Mutations in a nanobody directed at a cyanophage baseplate plug domain protein

The binder covered a largely hydrophobic surface formed by the target's β-strands and neighbouring loops, with charged residues around its edge. The target was a cyanophage baseplate Pam3 plug gp18 domain-containing protein from Alphaproteobacteria, and the binder was a 121-residue nanobody. Structures and outcomes were all computed, not measured, with each effect judged by comparing predicted interfaces.

Target sequence: MIEIPVIDAPDQELSVVLSDRRCTFRLRYNQTSDRWAFDLALDDQPVLCGRRIVVGRDLFEGLGLGLGILFALGGDDPGRDAFTTGSVRLYHAGLADVAVLSP

Starting nanobody: QVQLQESGGGLVQAGGSLRLSCAASGRLFILFDMGWYRQAPGKERELVATISPAGNTNYADSVRGRFTIARDNAKNTVYLQMNSLNPEDTAVYYCNARVEVEGTGKVYDYWGQGTQVTVSS

Predicted starting complex, target first:
């Protein structure tokens, strides 16, 4: 598993290699909801827009991308400072990590 | 929101059996070490049993041979089968989900609300 490096900015873009694919995330804080959402592009192709970041859920769910599990862990869904304080952190479990967990 | 909901507690005669269930919200269940802990009045919470994502189990000495932990990853549910119950097993039983993210040193724990088990003599 790896941590996705979210910085202290309410609108940010980062690229990371996940399961041998280049993933570009745009993370945006919404002041009205006090929550974060992200857009995702794979190899520069948009595949997801505006998915809210919630704790304890597979954030790649329903996309059929074969990228493993993107997820946030912490006490509650992230507000503005959650990634900066480390009260919520964003992680990726790769396909090798998920395959070991089969029953 | 990682939510855990226990069920199956109740009153039972000594020598009897109960099966506890813990339903987890969300697909991340498959990443967690699952466990049952218990807390009797005036005592600290103690480990009862754990089961890893791969199915490796561990039991407290006081319950080994009497209790069985199992997980159903398709249903996001962990079970505790409790046999040969005695009054010392009376406690509130808590479901736990734990993950340690390797390379970060971070450990995450999530707890249910608990279910009462009472064993009468």
């Amino acid at each position: 598993m790896i941590e996705i490096p979210v910085i202290d900015a309410p609108d940010q873009e980062l690229s990371v290699v996940l399961s041998d694919r280049r993933c570009t995330f745009r993370l945006r804080y919404n002041q009205t909801s006090d929550r974060w959402a992200f857009d995702l592009a794979l190899d520069d192709q948009p595949v997801l827009c505006g998915r809210r970041i919630v704790v304890g859920r597979d954030l790649f769910e329903g996309l059929g991308l074969g990228l493993g599990i993107l997820f946030a862990l912490g006490g509650d869904d992230p507000g503005r400072d959650a990634f900066t304080t480390g009260s919520v952190r964003l992680y990726h479990a790769g396909l090798a990590d998920v395959a070991v967990l089969s029953p | 929101q990682v939510q855990l909901q226990e069920s199956g507690g109740g009153l039972v005669q000594a020598g009897g059996s109960l099966r506890l269930s813990c339903a987890a919200s969300g697909r991340l269940f498959i990443l967690f070490d699952m466990g049952w802990y218990r807390q009797a009045p005036g005592k600290e919470r103690e480990l009862v049993a754990t089961i890893s994502p791969a199915g490796n189990t561990n039991y407290a000495d006081s319950v080994r041979g009497r209790f069985t932990i199992a997980r159903d990853n398709a249903k996001n549910t962990v079970y505790l089968q409790m046999n040969s119950l005695n009054p010392e097993d009376t406690a509130v039983y808590y479901c736990n989900a734990r993950v340690e993210v390797e390379g970060t040193g971070k450990v995450y724990d999530y707890w249910g609300q608990g279910t009462q088990v009472t064993v009468s003599s």

Numbering ran sequentially along each chain, without an antibody scheme, and residues are the binder's unless assigned to the target. Initially, Leu28, Ile30 and Leu31 of CDR1 covered the region around target Ile69 and Phe71, while Arg27 formed a salt bridge with target Asp58. In CDR3, Val101, Tyr108 and Tyr110 lay over target Leu73 and Tyr91. Each candidate was built on and compared with the current lead, beginning with this design.

1. Ala54→Arg in CDR2 and Lys106→Arg in CDR3 together outperformed the starting design in silico, and the candidate became the current lead. Ala54 had made no steady contact, whereas Arg54 rested against target Val100. Like the lysine, Arg106 lay against the similarly charged target Arg89, but it added a salt bridge to target Glu3 and a hydrogen bond to target Tyr91. Arginine's reach and broad hydrogen-bonding group plausibly suited this edge, although either mutation could have supplied the gain.

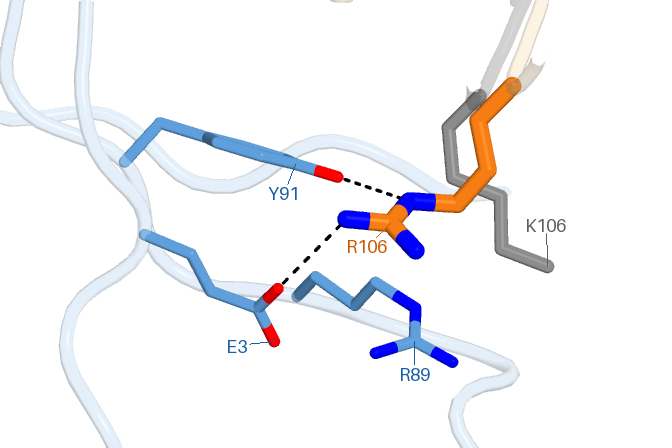
Lys106→Arg beside target Glu3, Arg89 and Tyr91, with the old side chain gray, the new one orange and target residues blue. In every panel, a dashed line is a polar contact in that particular model; some don't hold up in repeat predictions, and the text doesn't count them.

2. Gly26→Asp and Leu31→Lys in CDR1, with Tyr110→Phe in CDR3, were strongly disfavored by the calculation and were discarded. No reliable pose emerged. Gly26 had lacked a steady partner, but Leu31 had nestled among target Phe71, Ala93 and Leu101, where a charge would be hard to accommodate. Phenylalanine also lacked the hydroxyl of Tyr110, which had hydrogen-bonded to the backbone of target Gly74. These possible costs could not be separated.

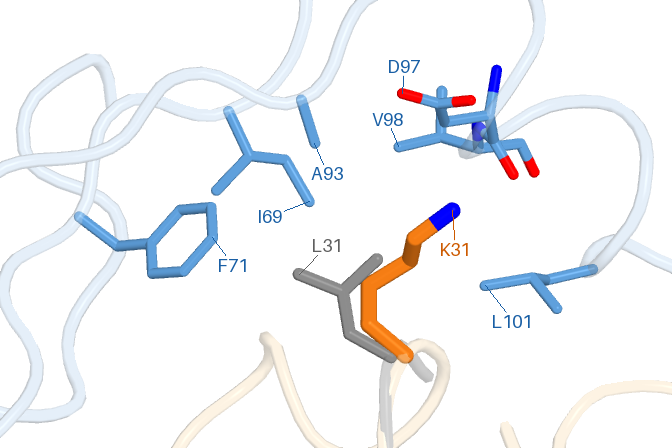
Leu31→Lys, laid onto the earlier pose, near target Ile69, Phe71, Ala93 and Leu101.

3. The CDR1 mutations Leu28→Tyr, Leu31→Lys and Phe32→Lys were predicted to weaken binding greatly and were not kept. The binder could not be placed with confidence. Leu28 had contacted target Gly56, Arg57, Asp58 and Phe71, and Phe32 had grazed target Leu73. Bringing lysines to a nonpolar surface was a likely liability, and Leu31→Lys was shared with candidate 2, but the bulkier tyrosine may also have contributed.

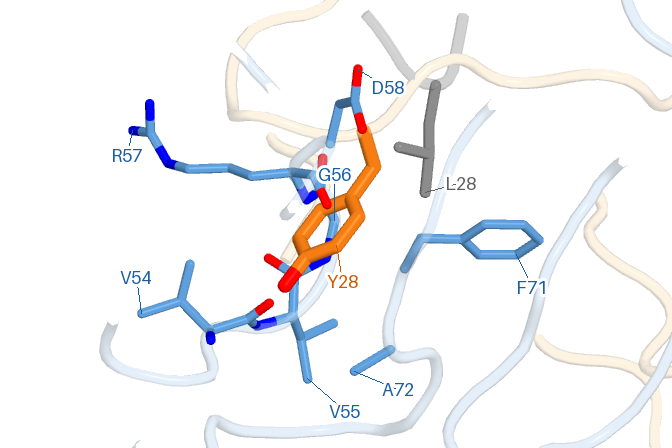
Leu28→Tyr, laid onto the earlier pose, near target Gly56, Arg57, Asp58 and Phe71.

4. Leu28→Val was predicted to strengthen binding and was carried forward. The shorter side chain retained target Gly56 and Phe71 while releasing target Arg57 and Asp58. Elsewhere, Val2 gained contact with target Val55 and Phe32 settled onto target Leu73, although Gln1 lost a hydrogen bond to target Asp76. The compact valine apparently allowed CDR1 to seat better.

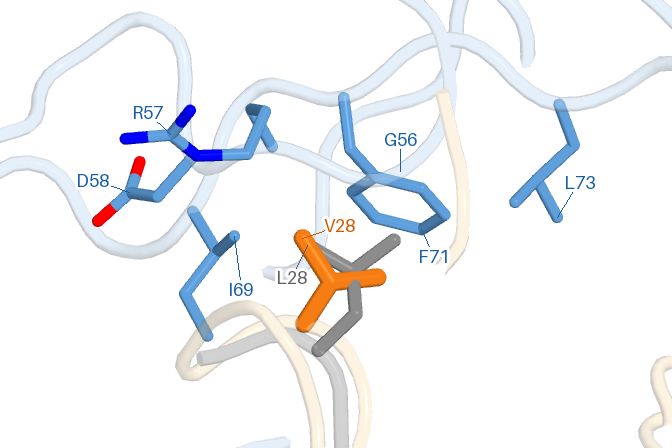
Leu28→Val among target Gly56, Arg57, Asp58, Phe71 and Leu73.

5. A candidate carrying Ile30→Leu, Phe32→Pro and Tyr108→Trp underperformed badly in silico, leaving the current lead in place. Its pose was uncertain. Ile30 had lain against target Ile69 and Leu101, Phe32 against target Leu73, and Tyr108 across target Leu73, Gly74 and Tyr91, with a hydrogen bond to the last. Proline could have distorted CDR1, and tryptophan replaced the phenol with a larger ring, but no cause was isolated.

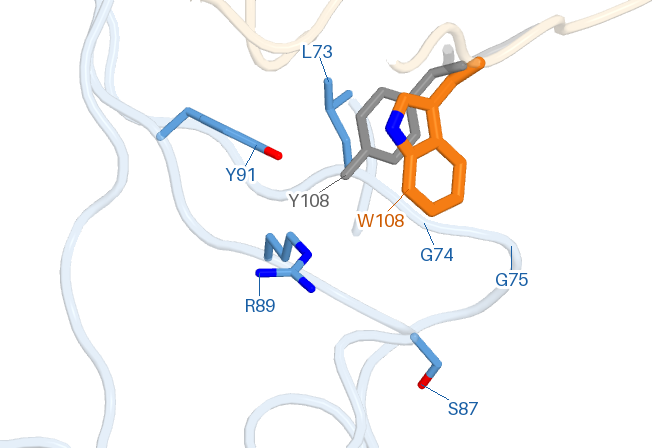
Tyr108→Trp, laid onto the earlier pose, near target Leu73, Gly74, Arg89 and Tyr91.

6. Gly26→Lys with Gly103→Ser in CDR3 made no appreciable difference in silico and was not adopted. Neither glycine had held a steady contact; Lys26 now leaned on target Gly56, and Ser103 brushed target Met1, Ile2 and Glu3. Val28 gained a backbone hydrogen bond to target Gly56 and contact with target Leu73. In exchange, Arg27 left target Asp58 and Ile69, and Val2 left target Val55, so gains and losses seemed to cancel.

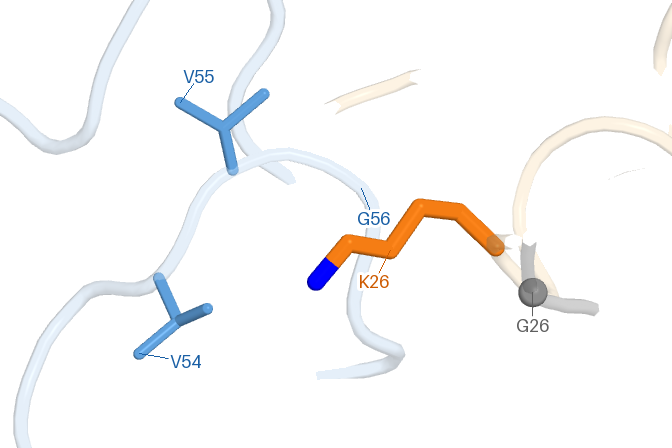
Gly26→Lys beside target Val54, Val55 and Gly56, with the old binder laid onto the new pose.

7. Tyr108→Asp was predicted to be very harmful and was rejected. Aspartate still touched target Leu73 but lost the contacts with target Gly74 and Tyr91, including the hydrogen bond. Arg106 also lost its bonds to target Glu3 and Tyr91, and Arg27 its salt bridge. A short, charged side chain was presumably a poor substitute for a ring that covered nonpolar surface and helped position its neighbours.

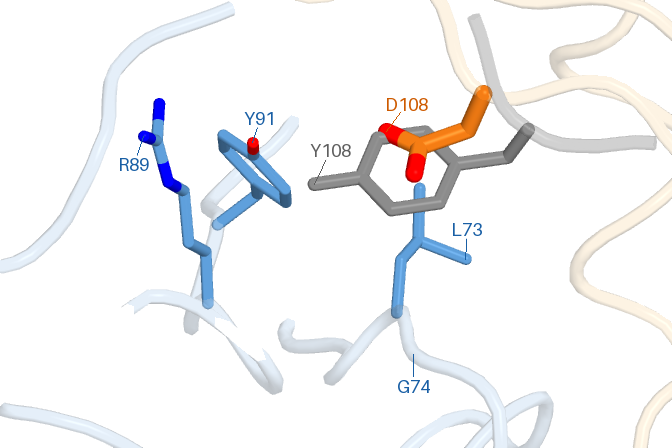
Tyr108→Asp near target Leu73, Gly74, Arg89 and Tyr91.

8. Val99→Leu in CDR3 was predicted to be harmless but offered no gain, so the current lead stood. Valine had only skimmed target Met1 and Leu73. Leucine also reached target Phe71, but its contacts all remained glancing, consistent with the unchanged result.

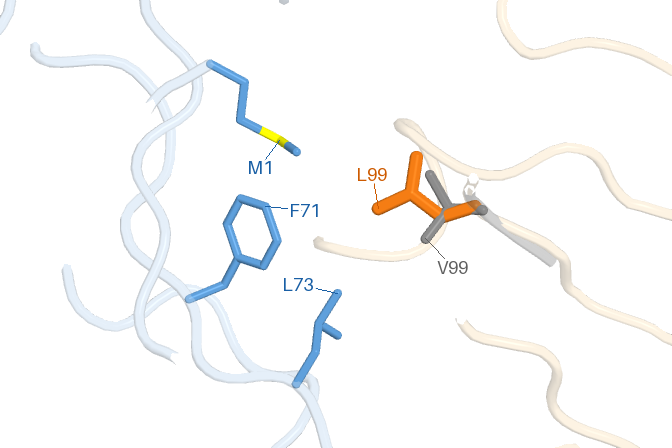
Val99→Leu facing target Met1, Phe71 and Leu73.

9. Val28→Leu with Arg54→Leu was disfavored by the calculation and set aside. Leu28 regained target Arg57 and Asp58, while position 54 shifted from target Val100 to Ala99. Arg27 lost its salt bridge and its contact with target Ile69, and Val2 lost target Val55. The result agreed with the preference for valine in candidate 4, though the share due to position 54 was unknown.

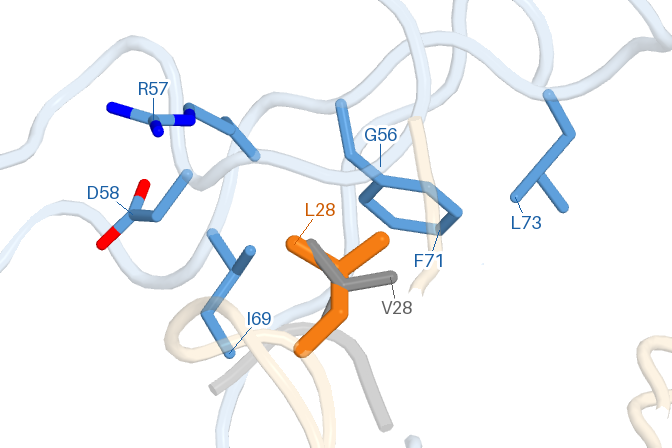
Val28→Leu among target Gly56, Arg57, Asp58, Ile69 and Phe71.

10. Tyr108→Glu and Tyr110→Trp together fell far short of the current lead in silico and were dropped. No dependable complex was obtained. The mutations replaced both the ring lying on target Leu73 and Tyr91 and the tyrosine bonded to the backbone of target Gly74. Glutamate probably shared the drawbacks of aspartate in candidate 7, leaving the effect of tryptophan unresolved.

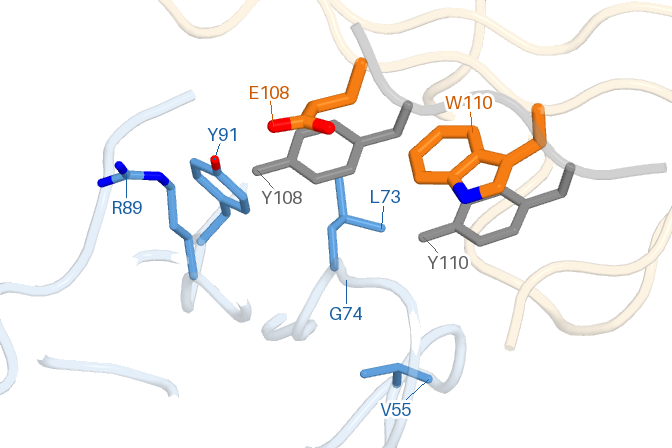
Tyr108→Glu and Tyr110→Trp near target Val55, Leu73, Gly74 and Tyr91.

11. The calculation strongly disfavored Arg27→His, Val28→Tyr and Tyr110→Ser, and none was retained. The binding mode was left undefined. Histidine was unlikely to preserve the salt bridge to target Asp58, and serine was probably too short to reach target Gly74. Tyrosine may have crowded the space valine had occupied beside target Gly56 and Phe71, but its role was again obscured by accompanying mutations.

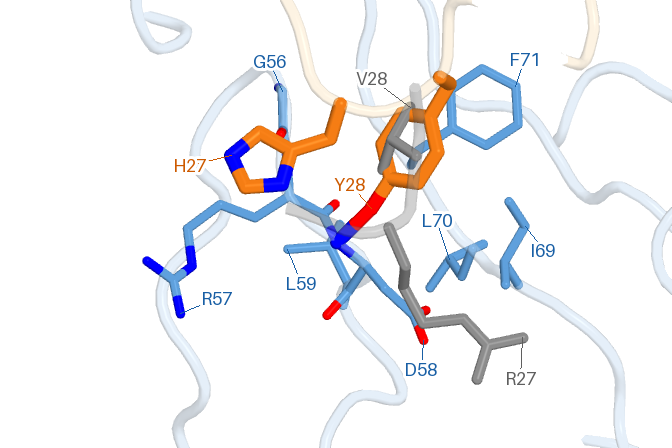
Val28→Tyr and Arg27→His near target Gly56, Asp58, Ile69 and Phe71.

12. Combining Gly26→Lys, Val99→Leu and Gly103→Ser was predicted to be helpful, and this candidate became the current lead. Leu99 now sat firmly against target Met1 and Phe71, Ser103 hydrogen-bonded to the backbone of target Met1, and Lys26 rested on target Gly56. Both Arg27 and Val28 formed backbone hydrogen bonds with target Gly56, and Val28 reached target Leu73. Arg27 again gave up target Asp58 and Ile69, and Val2 gave up target Val55. The same mutations had been neutral when split between candidates 6 and 8, suggesting that they cooperated in seating the loops.

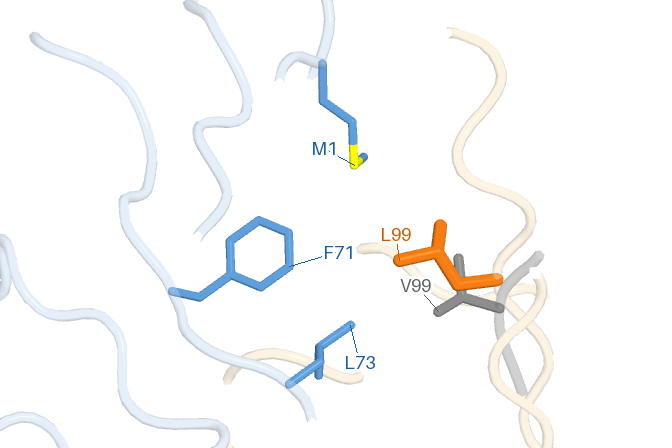
Val99→Leu beside target Met1, Phe71 and Leu73.

13. Phe32→Tyr was predicted to weaken binding sharply and was discarded. The ring's contact with target Leu73 became marginal, while Val28 lost that same residue and Leu99 lost target Phe71. The added hydroxyl may have been too bulky or too polar for this hydrophobic cluster.

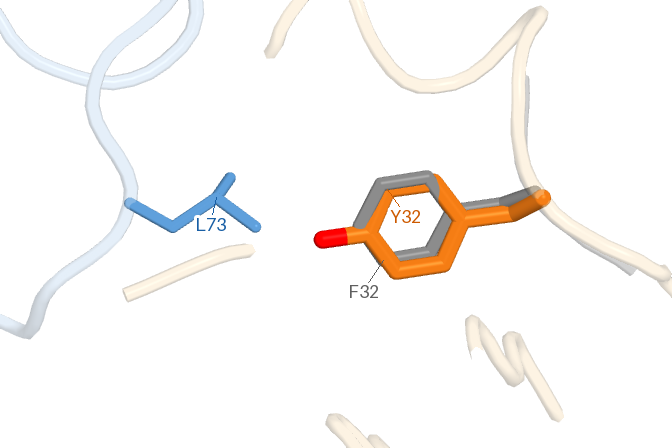
Phe32→Tyr next to target Leu73.

14. Val28→Leu alone markedly underperformed in silico, so valine stayed. Leucine still contacted target Gly56, Phe71 and Leu73, but the backbone hydrogen bonds from positions 27 and 28 to target Gly56 disappeared. The longer side chain likely held CDR1 away from the target backbone.

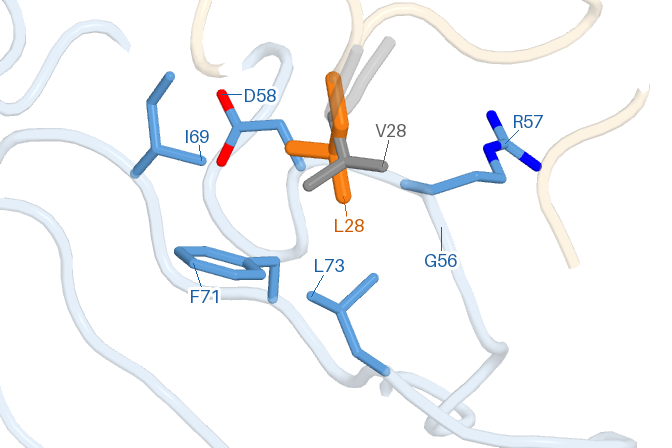
Val28→Leu among target Gly56, Ile69, Phe71 and Leu73.

15. Leu99→Ala was heavily disfavored by the calculation and not pursued. Alanine made no steady contact where leucine had met target Met1 and Phe71. The hydrogen bonds from Arg27 to target Gly56 and from Ser103 to target Met1 also vanished, implying that leucine's bulk helped hold both loops in position.

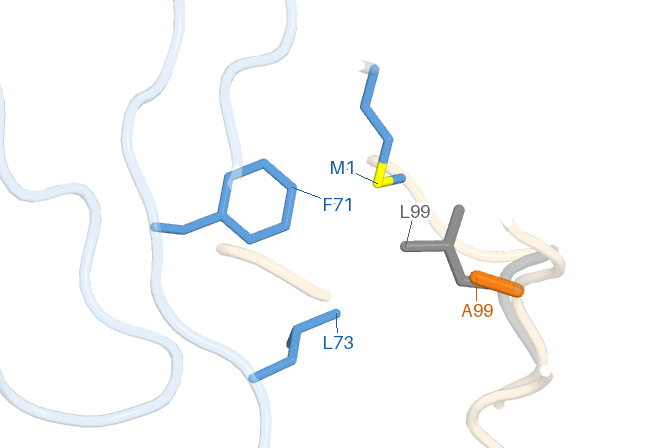
Leu99→Ala opposite target Met1, Phe71 and Leu73.

16. Arg54→Leu with Leu99→Ala was predicted to be highly harmful, and the current lead was kept. Position 54 lost target Val100 without finding another partner, and Ala99 only grazed target Met1. The hydrogen bonds lost in candidate 15 were again absent, as was the contact between Val28 and target Leu73. Because Leu99→Ala had been so costly alone, little could be concluded about Arg54.

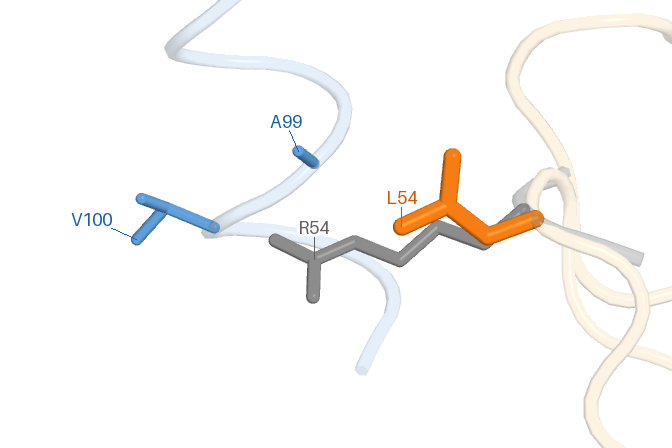
Arg54→Leu near target Ala99 and Val100.

17. Ile30→Trp paired with Val101→Tyr underperformed by a wide margin in silico and was rejected. No convincing pose was found. Ile30 had fitted against target Ile69 and Leu101, and Val101 between target Met1 and Tyr91. Either large ring could have overfilled a site previously occupied by a branched aliphatic side chain.

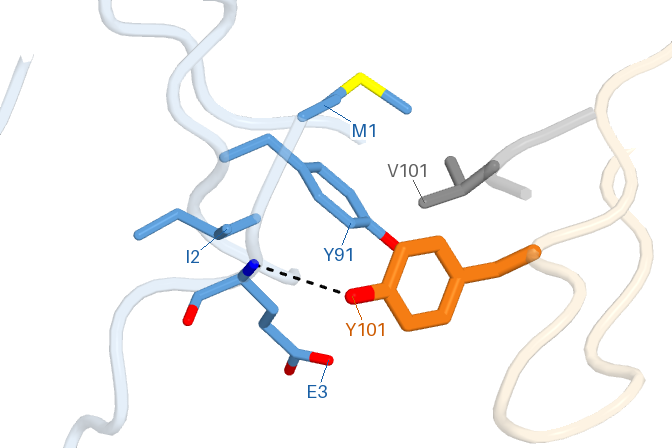
Val101→Tyr near target Met1, Ile2, Glu3 and Tyr91.

18. Val101→Ala, Tyr108→Pro and Tyr110→Val were together predicted to weaken binding severely and were not carried forward. The binder again lacked a reliable placement. Tyr110 had by then only brushed target Leu73 and Gly74, but Val101 and Tyr108 had both engaged target Tyr91. Trimming these side chains, and constraining CDR3 with proline, plausibly undermined that side of the interface.

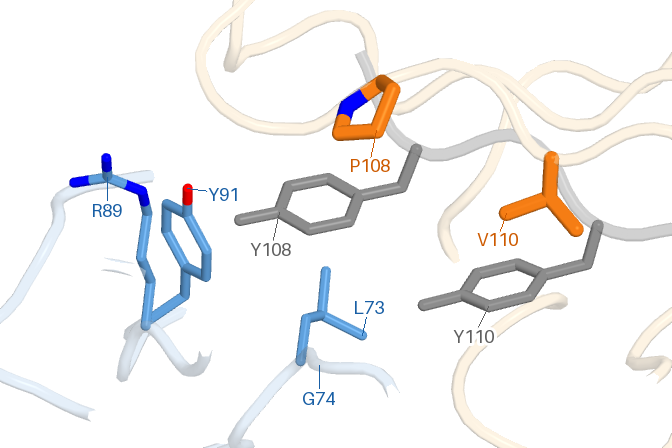
Tyr108→Pro and Tyr110→Val near target Leu73, Gly74, Arg89 and Tyr91.

Candidate 12 was the best design overall. It had a confidently predicted interface and far outperformed the starting nanobody in silico, carrying Gly26→Lys, Leu28→Val, Ala54→Arg, Val99→Leu, Gly103→Ser and Lys106→Arg.

Final sequence: QVQLQESGGGLVQAGGSLRLSCAASKRVFILFDMGWYRQAPGKERELVATISPRGNTNYADSVRGRFTIARDNAKNTVYLQMNSLNPEDTAVYYCNARLEVESTGRVYDYWGQGTQVTVSS

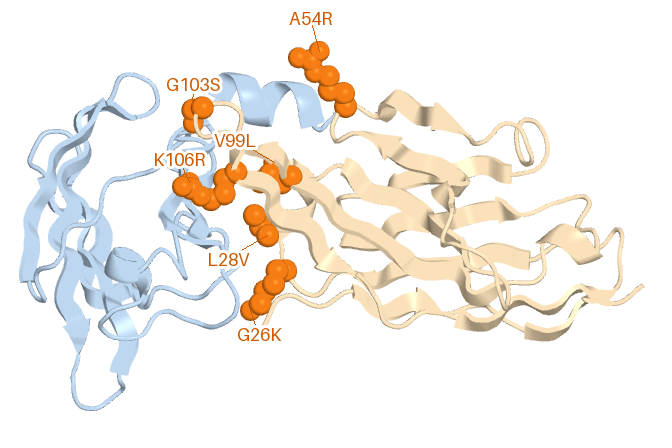
The final complex, with the target pale blue, the binder pale orange and side chains differing from the start shown as orange spheres.

The predictions favored closely fitted hydrophobic coverage of target Met1, Phe71, Leu73 and Tyr91. Single mutations gave the clearest guidance: compact valine at binder position 28, unhydroxylated phenylalanine at 32, a side chain larger than alanine at 99, and tyrosine rather than an acid at 108. Ile30, Leu31 and Val101 completed the nonpolar face, although they were changed only in combinations.

Around that face, the favored design made hydrogen bonds to the backbone of target Gly56 and Met1, which appeared with Lys26, Leu99 and Ser103 together. Arg106 paired with target Glu3 and Arg54 touched target Val100, though neither was tested alone, and the original salt bridge to target Asp58 was dispensable. The calculations argued against charges on the hydrophobic patch, extra bulk at positions 28 and 32, and a cavity at 99. Less conclusively, they also disfavored large rings at 30 or 101 and prolines in the contacting loops.